Interviewer: The target is a subtilisin inhibitor domain-containing protein from Actinophytocola.

Target sequence: MNLTRIGGALLAAALPFAVTGVASASTSTSLTLTLSSPDGVEEVVELECDPPGGSHPNAKSACVELHMAQGDFDKLADHQPSASCTMEYRPLTAEARGTWHGNPADWRHEFGNDCTLRAATGSVFRF

Starting minibinder: QDEVEEFFQKVKKFLKKKLEELKKNPSKKGLDSLKAFLYYVDQILDDSFEKDMLAYFKNEKDREKFKKRYEKLKKELLKDLEEVKKKLKEIEKQ

The predicted pose of the binder on its target:
């Protein structure tokens, strides 16, 4: 007779409710960043900032630059060095979706080429 | 110019701009935001992050040079932030 098996089943019943606690995401940064082009090439990374992490290859610098902009993706350009870009048209669409410090983030912008993307977004879309 | 130097110059330019703005128009929100940013950068530059920063620095000498430059910049900034903090307390008394 295995009383241990019965006891284990009782503990499993509590997991579904407590593990799904919504409050764990309310104060953090978790962003899905997407770069896409008209030819169907798509790059997707996850960015976390508190602490820096996710699949983003440059998470530390991306998070610092995003903090400079206070989570406003349109203000990333204010913190980049000046750049001289060609007029080559090879468009890229940058998207950010998720949470920034517990607030919703939903941003999308098309850039004429990689140079203008980098000039506007710095390390945040360098993946 | 390498990516590590570019990153330092971005941080330096941002801190100098924010300090000038705070000196002109002191605010608790601005002060707290700048302090939070400094704390965040300190965490990224902590020794516990050293091996991640070594991926951007080719050697320990470059890493120590970067950290030393940042610490000097931060020391001067903190002196000026104390003056901003004093001004905010005087404004709150009025």
């Amino acid at each position: 007779m295995n009383l241990t098996r019965i006891g284990g089943a009782l503990l499993a019943a509590a997991l579904p409710f407590a593990v799904t606690g919504v409050a764990s995401a309310s104060t953090s940064t978790s962003l899905t960043l997407t770069l896409s082009s008209p030819d169907g090439v798509e790059e997707v990374v996850e960015l976390e900032c508190d602490p820096p992490g996710g699949s983003h290859p440059n998470a530390k610098s991306a998070c610092v630059e995003l903090h400079m902009a206070q989570g406003d993706f349109d203000k990333l350009a204010d913190h980049q060095p000046s750049a001289s870009c060609t007029m080559e048209y090879r468009p890229l669409t940058a998207e950010a979706r998720g949470t920034w410090h517990g607030n919703p983030a939903d941003w999308r912008h098309e850039f004429g080429n990689d140079c203008t993307l980098r000039a506007a977004t710095g390390s945040v879309f360098r993946f | 110019q390498d990516e590590v130097e570019e990153f330092f110059q971005k941080v330096k330019k941002f801190l100098k701009k924010k300090l000038e703005e705070l000196k002109k128009n002191p605010s608790k929100k601005g002060l707290d935001s700048l302090k939070a940013f400094l704390y965040y950068v300190d965490q990224i530059l902590d020794d516990s992050f050293e091996k991640d920063m070594l991926a951007y620095f080719k050697n320990e000498k470059d890493r120590e040079k970067f950290k030393k430059r940042y610490e000097k910049l931060k020391k001067e900034l903190l002196k000026d932030l104390e003056e901003v903090k004093k001004k905010l307390k005087e404004i709150e008394k009025q």

Designer: All structures and binding effects here are model predictions, so experiments could show something different.

Interviewer: What happens with lysine in place of the binder's Arg63, in helix 4?

Designer: Predicted binding is improved, and this mutant becomes the current lead. Neither side chain touches the target steadily, and elsewhere the binder's Glu6 loses contact with target Pro81. The contacts don't explain the gain.

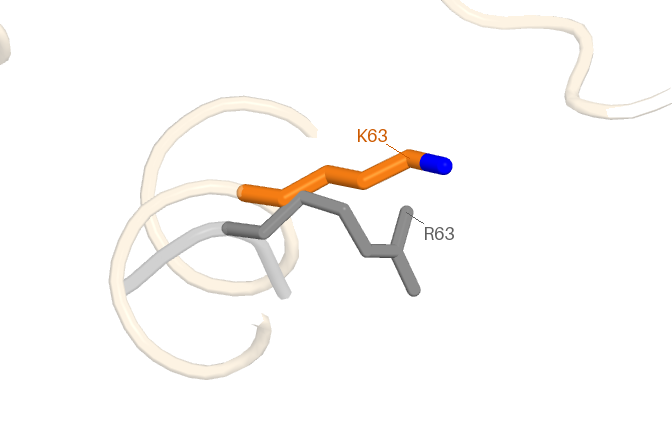
Lysine in place of Arg63, with no target residue close enough to draw; close-ups show old side chains in gray, new ones in orange and target residues in blue. These views use one predicted model apiece and draw its polar contacts as dashes; only those that persist from model to model count as bonds in the text.

Interviewer: And threonine in place of Ile44, in the binder's helix 2?

Designer: Predicted binding is essentially unchanged, so the current lead stays. Isoleucine rests against the target's Pro52 and Lys60. The smaller threonine keeps the Pro52 contact and a backbone hydrogen bond with Lys60, suggesting that the lost packing against Lys60 matters little.

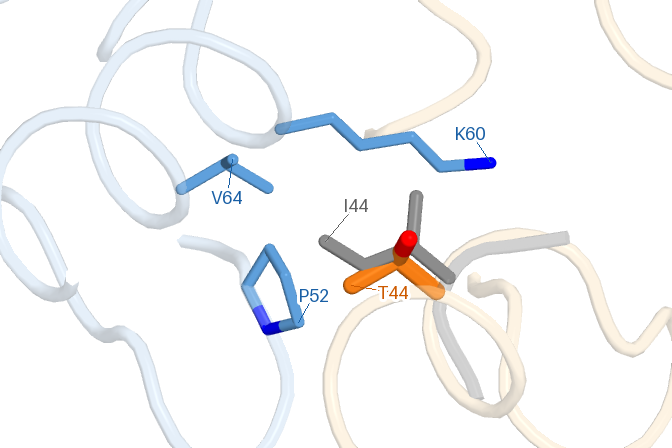
Threonine in place of Ile44, with target Pro52, Lys60 and Val64.

Interviewer: What about alanine in place of the binder's Phe14, together with glutamate in place of Asp42?

Designer: Predicted affinity decreases sharply. Phe14, in helix 1, lies against the target's Met68 and His79, while Asp42, in helix 2, has no lasting contact. The mutant cannot be placed reliably on the target. Losing the ring is a plausible cause, but this pair doesn't isolate it.

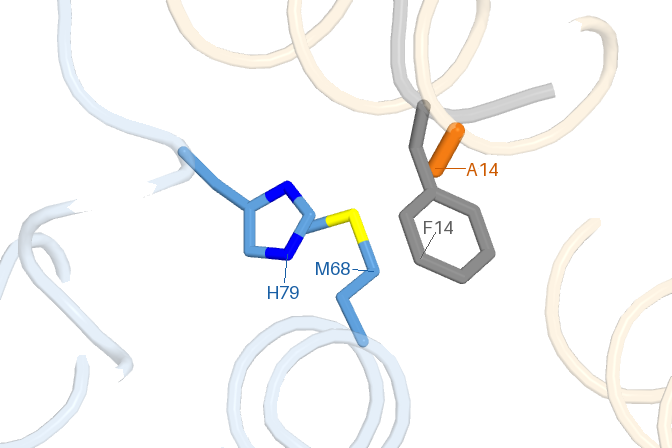
Alanine in place of Phe14, with target Met68 and His79.

Interviewer: How does tryptophan in place of the binder's Phe14 fare?

Designer: It is far inferior by the score. Tryptophan still meets the target's Met68 and His79, and even adds a hydrogen bond to the Met68 backbone. Those contacts don't account for the drop, though the larger ring may fit less comfortably.

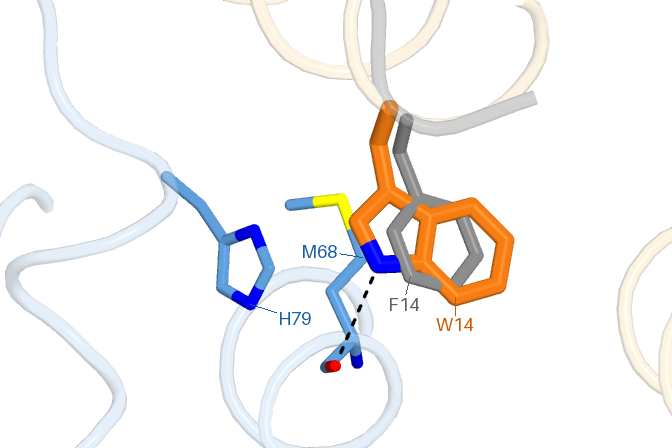
Tryptophan in place of Phe14, with target Met68 and His79.

Interviewer: And tryptophan in place of Tyr40, in the binder's helix 2?

Designer: Predicted binding is reduced. Tyrosine touches the target's Cys49, Cys63, Val64 and His67, and hydrogen-bonds to the Cys49 backbone. Tryptophan trades Cys49 for Pro52 and hydrogen-bonds to His67. The binder repositions, its Ser48 and Phe49 reaching target Lys60 while its Ile44 leaves target Pro52. The extra bulk may force that movement.

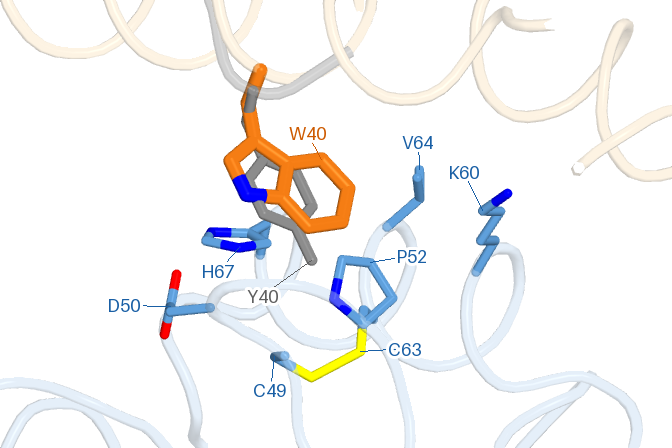
Tryptophan in place of Tyr40, with target Cys49, Pro52, Cys63, Val64 and His67.

Interviewer: What does phenylalanine in place of Lys10 do, in the binder's helix 1?

Designer: Predicted affinity decreases greatly, and no dependable binding arrangement emerges. Lysine forms a salt bridge with the target's Glu65 and a hydrogen bond with Gln80. An uncharged hydrocarbon ring can supply neither, which probably explains the loss.

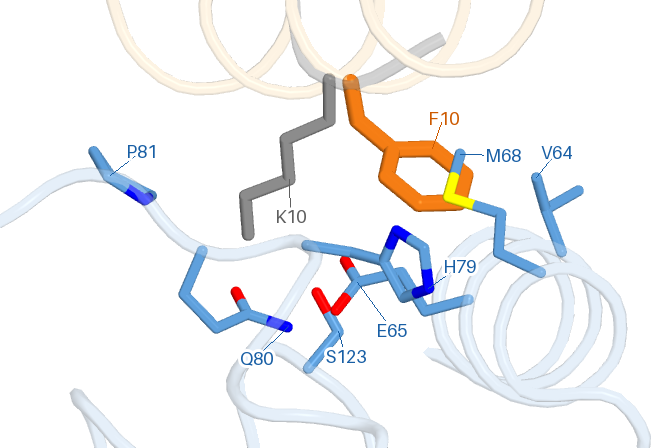
Phenylalanine in place of Lys10, overlaid on the earlier pose, with target Glu65 and Gln80.

Interviewer: And lysine in place of Phe37, in the binder's helix 2?

Designer: Predicted binding is strongly reduced. Phenylalanine covers the target's Val64, His67 and Met68, a largely hydrophobic patch. With lysine the binder's placement becomes uncertain, presumably because a flexible, charged chain is a poor cover for that surface.

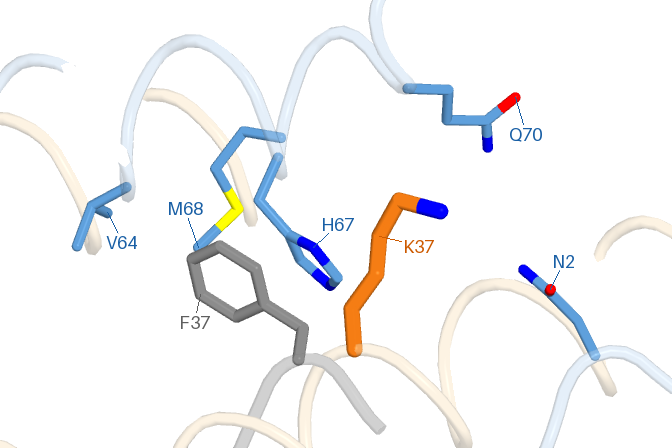
Lysine in place of Phe37, with target Val64, His67 and Met68.

Interviewer: Suppose the binder has glutamine in place of Glu3, plus tryptophan in place of Tyr40?

Designer: That mutant is far inferior by the score. Glutamine loses Glu3's salt bridge from helix 1 to target Arg126. Tryptophan lacks the hydrogen bond to target Cys49 and leaves Cys63, reaching Asp50 and Pro52. As the binder moves, its Phe7, Lys10 and Ile44 lose their respective contacts with target Ser61, Gln80 and Pro52. Tryptophan alone costs less, suggesting that Glu3's charge helps.

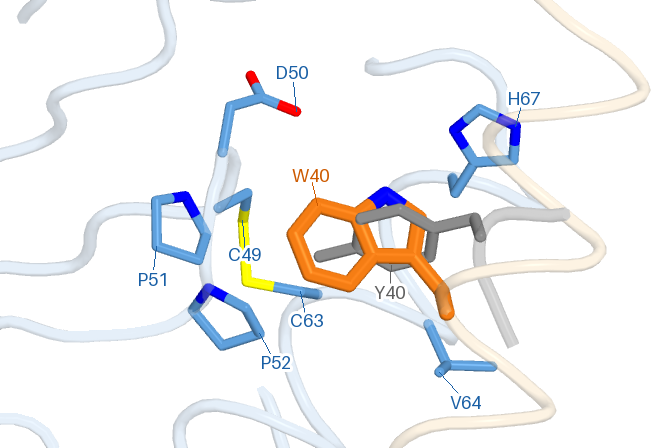
Tryptophan in place of Tyr40 in the double mutant, with target Cys49, Asp50, Pro52, Val64 and His67.

Interviewer: What about leucine in place of the binder's Tyr40, with tyrosine in place of Ile44?

Designer: Predicted affinity decreases. Leucine keeps the target's Val64 and His67 but misses Cys49 and Cys63. The new tyrosine stays against target Lys60 and exchanges Pro52 for Val64, and the binder sits differently. Moving the ring along the helix apparently doesn't compensate, though either edit could be responsible.

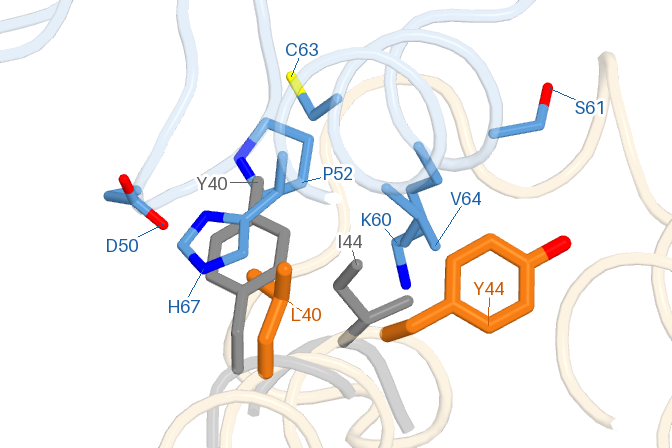
Leucine in place of Tyr40 and tyrosine in place of Ile44, with target Pro52, Lys60, Cys63, Val64 and His67.

Interviewer: And leucine in place of the binder's Phe14?

Designer: Predicted binding is greatly reduced, with no trustworthy model of the complex. Leucine is hydrophobic too, so that property alone seems insufficient. Taken with the tryptophan result, this suggests the target's Met68 and His79 favor phenylalanine's particular size and flat shape.

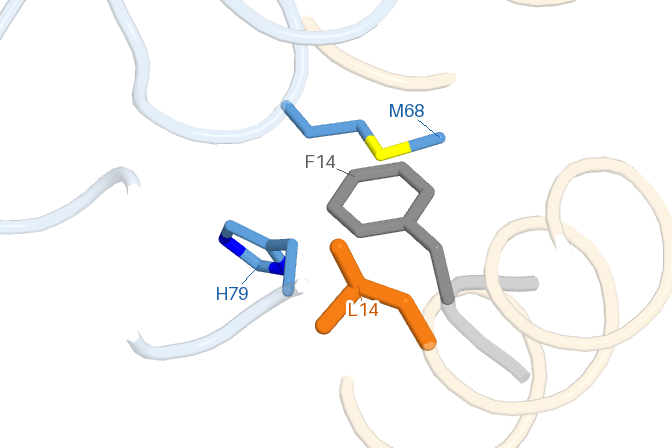
Leucine in place of Phe14, overlaid on the earlier pose, with target Met68 and His79.

Interviewer: How about arginine in place of the binder's Tyr40?

Designer: Predicted affinity decreases steeply, and where the binder would sit is unclear. Arginine probably brings a charge that is costly to bury where the ring meets the target's Cys63 and Val64.

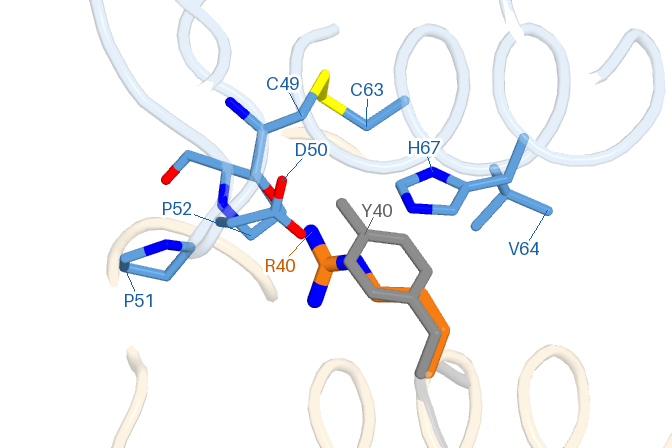
Arginine in place of Tyr40, overlaid on the earlier pose, with target Cys49, Cys63, Val64 and His67.

Interviewer: And tryptophan in place of the binder's Lys10?

Designer: By the score it is much inferior, and it finds no reliable placement. Like phenylalanine, tryptophan cannot form the salt bridge with target Glu65. Both results point to a need for a slender, positively charged side chain here.

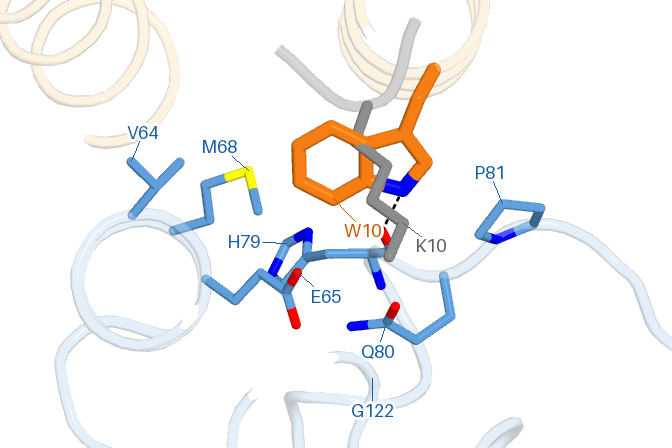
Tryptophan in place of Lys10, with target Glu65 and Gln80.

Interviewer: What happens with phenylalanine in place of the binder's Tyr40?

Designer: Predicted affinity increases, making this the current lead. Without the hydroxyl, the hydrogen bond to target Cys49 disappears, and the ring settles against Pro52, Cys63, Val64 and His67. The binder adjusts, its Glu6 and Phe49 touching target Pro81 and Lys60, and its Tyr56 hydrogen-bonding to target Asn58. The new fit seems to outweigh the lost bond.

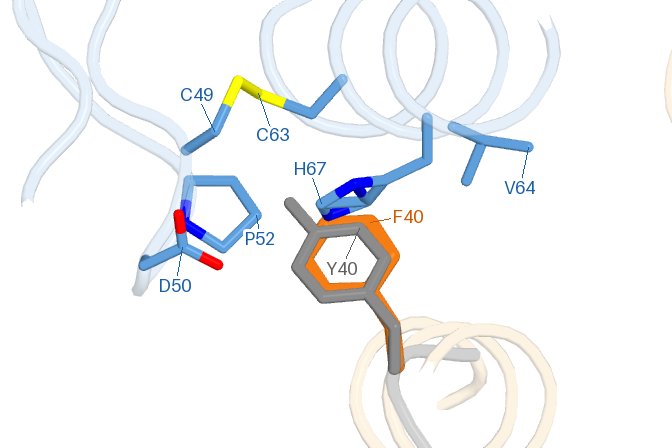
Phenylalanine in place of Tyr40, with target Cys49, Pro52, Cys63, Val64 and His67.

Interviewer: And valine in place of Phe57, in a binder loop?

Designer: This mutant is superior by the score and takes over as the current lead. Neither residue makes a lasting contact with the target, so the contacts offer no explanation.

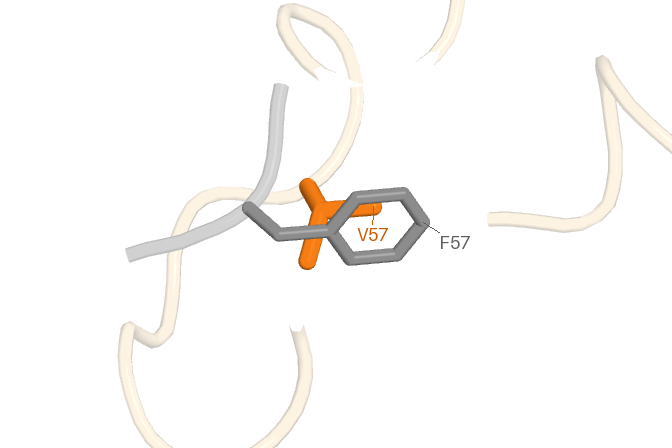
Valine in place of Phe57, with no target residue close enough to draw.

Interviewer: What about aspartate in place of the binder's Phe40?

Designer: Predicted binding is severely reduced. The ring's contacts with the target's Pro52, Cys63, Val64 and His67 vanish, and aspartate sits near target Asp50. Repulsion between the negative charges probably compounds the lost packing.

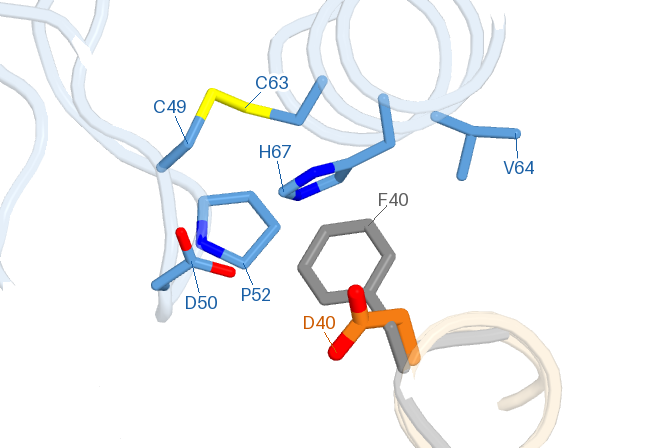
Aspartate in place of Phe40, with target Asp50, Pro52, Cys63, Val64 and His67.

Interviewer: And tyrosine in place of the binder's Phe37?

Designer: Predicted affinity decreases drastically, leaving no convincing bound arrangement. Only a hydroxyl is added, so the patch formed by the target's Val64, His67 and Met68 may lack room or a partner for a polar tip.

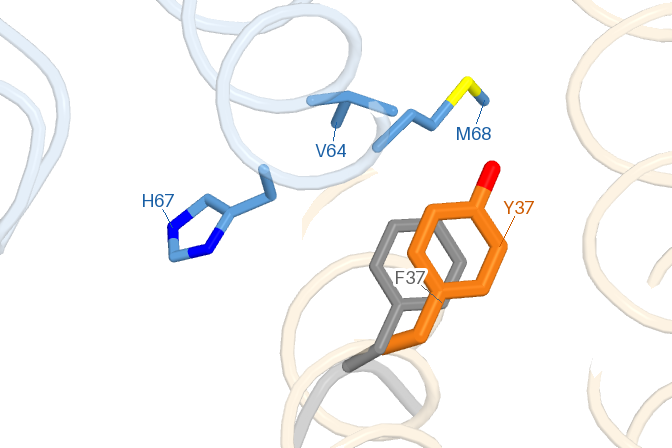
Tyrosine in place of Phe37, overlaid on the earlier pose, with target Val64, His67 and Met68.

Interviewer: In the binder's helix 3, what about glutamate in place of Asp52, plus phenylalanine in place of Met53?

Designer: Predicted binding is improved, and both edits enter the current lead. Aspartate only grazes the target's Pro57, Asn58 and Lys60. The longer glutamate lies against Asn58 and Lys60, hydrogen-bonding to Ser61 and to the backbone of Ala59, Lys60 and Ser61. These begin a target helix, where free backbone NH groups suit a carboxylate. Binder position 53 just brushes target Ser61 either way. Glutamate's reach may explain the gain, but neither edit appears alone.

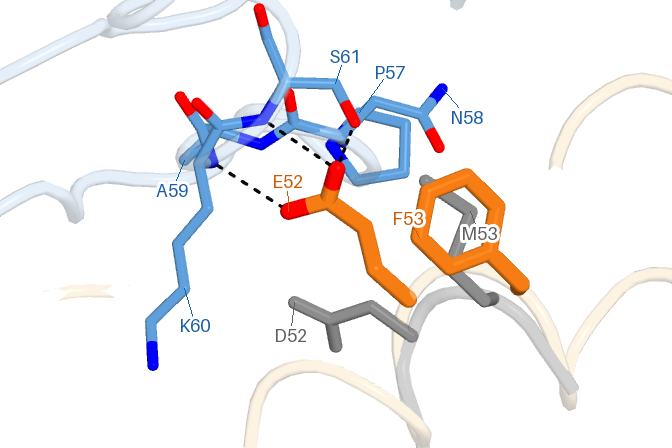
Glutamate in place of Asp52 and phenylalanine in place of Met53, with target Asn58, Ala59, Lys60 and Ser61.

Interviewer: And leucine in place of the binder's Phe37?

Designer: It is inferior by the score. Leucine keeps the target's His67 and Met68 but misses Val64, and the binder's Val11 loses target Met68. A smaller nonpolar side chain seems to cover this patch only partly.

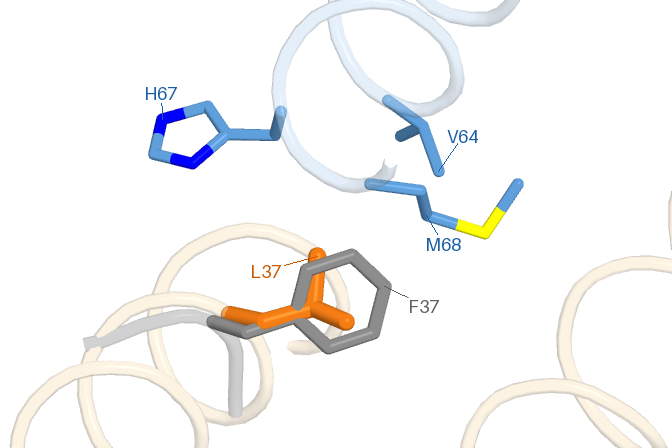
Leucine in place of Phe37, with target Val64, His67 and Met68.

Interviewer: Which design comes out best overall?

Designer: The current lead, whose predicted binding is greatly improved over the start, with a confidently modelled interface. It carries lysine in place of Arg63, phenylalanine in place of Tyr40, valine in place of Phe57, glutamate in place of Asp52 and phenylalanine in place of Met53.

Final sequence: QDEVEEFFQKVKKFLKKKLEELKKNPSKKGLDSLKAFLYFVDQILDDSFEKEFLAYVKNEKDKEKFKKRYEKLKKELLKDLEEVKKKLKEIEKQ

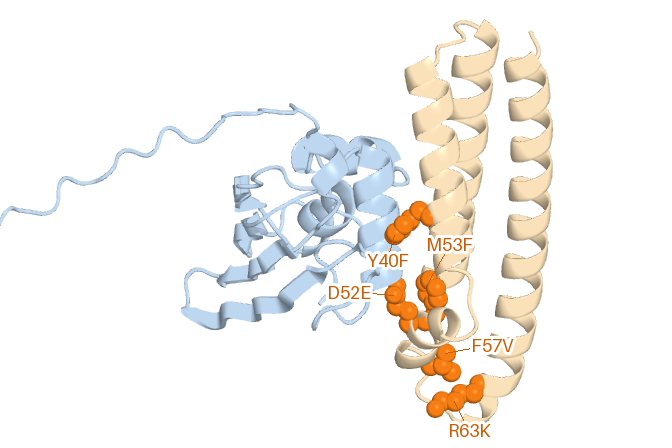
The final complex, with the target in pale blue, the binder in pale orange and side chains that differ from the start as orange spheres.

Interviewer: So what does this target want from a binder?

Designer: The predictions favor phenylalanine at binder positions 14, 37 and 40, covering the target helix around Val64, His67 and Met68, with His79 and Pro52 on the flanks. The binder's Phe7 and Val11 add nonpolar contact, while position 44 tolerates isoleucine or threonine.

Around that core, they favor complementary polar groups: binder Lys10 for target Glu65 and Gln80, an acid at position 3 near target Arg126, and probably glutamate at 52 for the start of the target helix. The binder's Asp46, Ser48 and Phe49 also engage target Lys60, and its Tyr56 hydrogen-bonds to target Asn58 and Arg126.

They disfavor aromatic rings at binder position 10, larger or smaller side chains at 14, 37 and 40, a hydroxyl at 37, and charges at 37 or 40, including an acid beside target Asp50.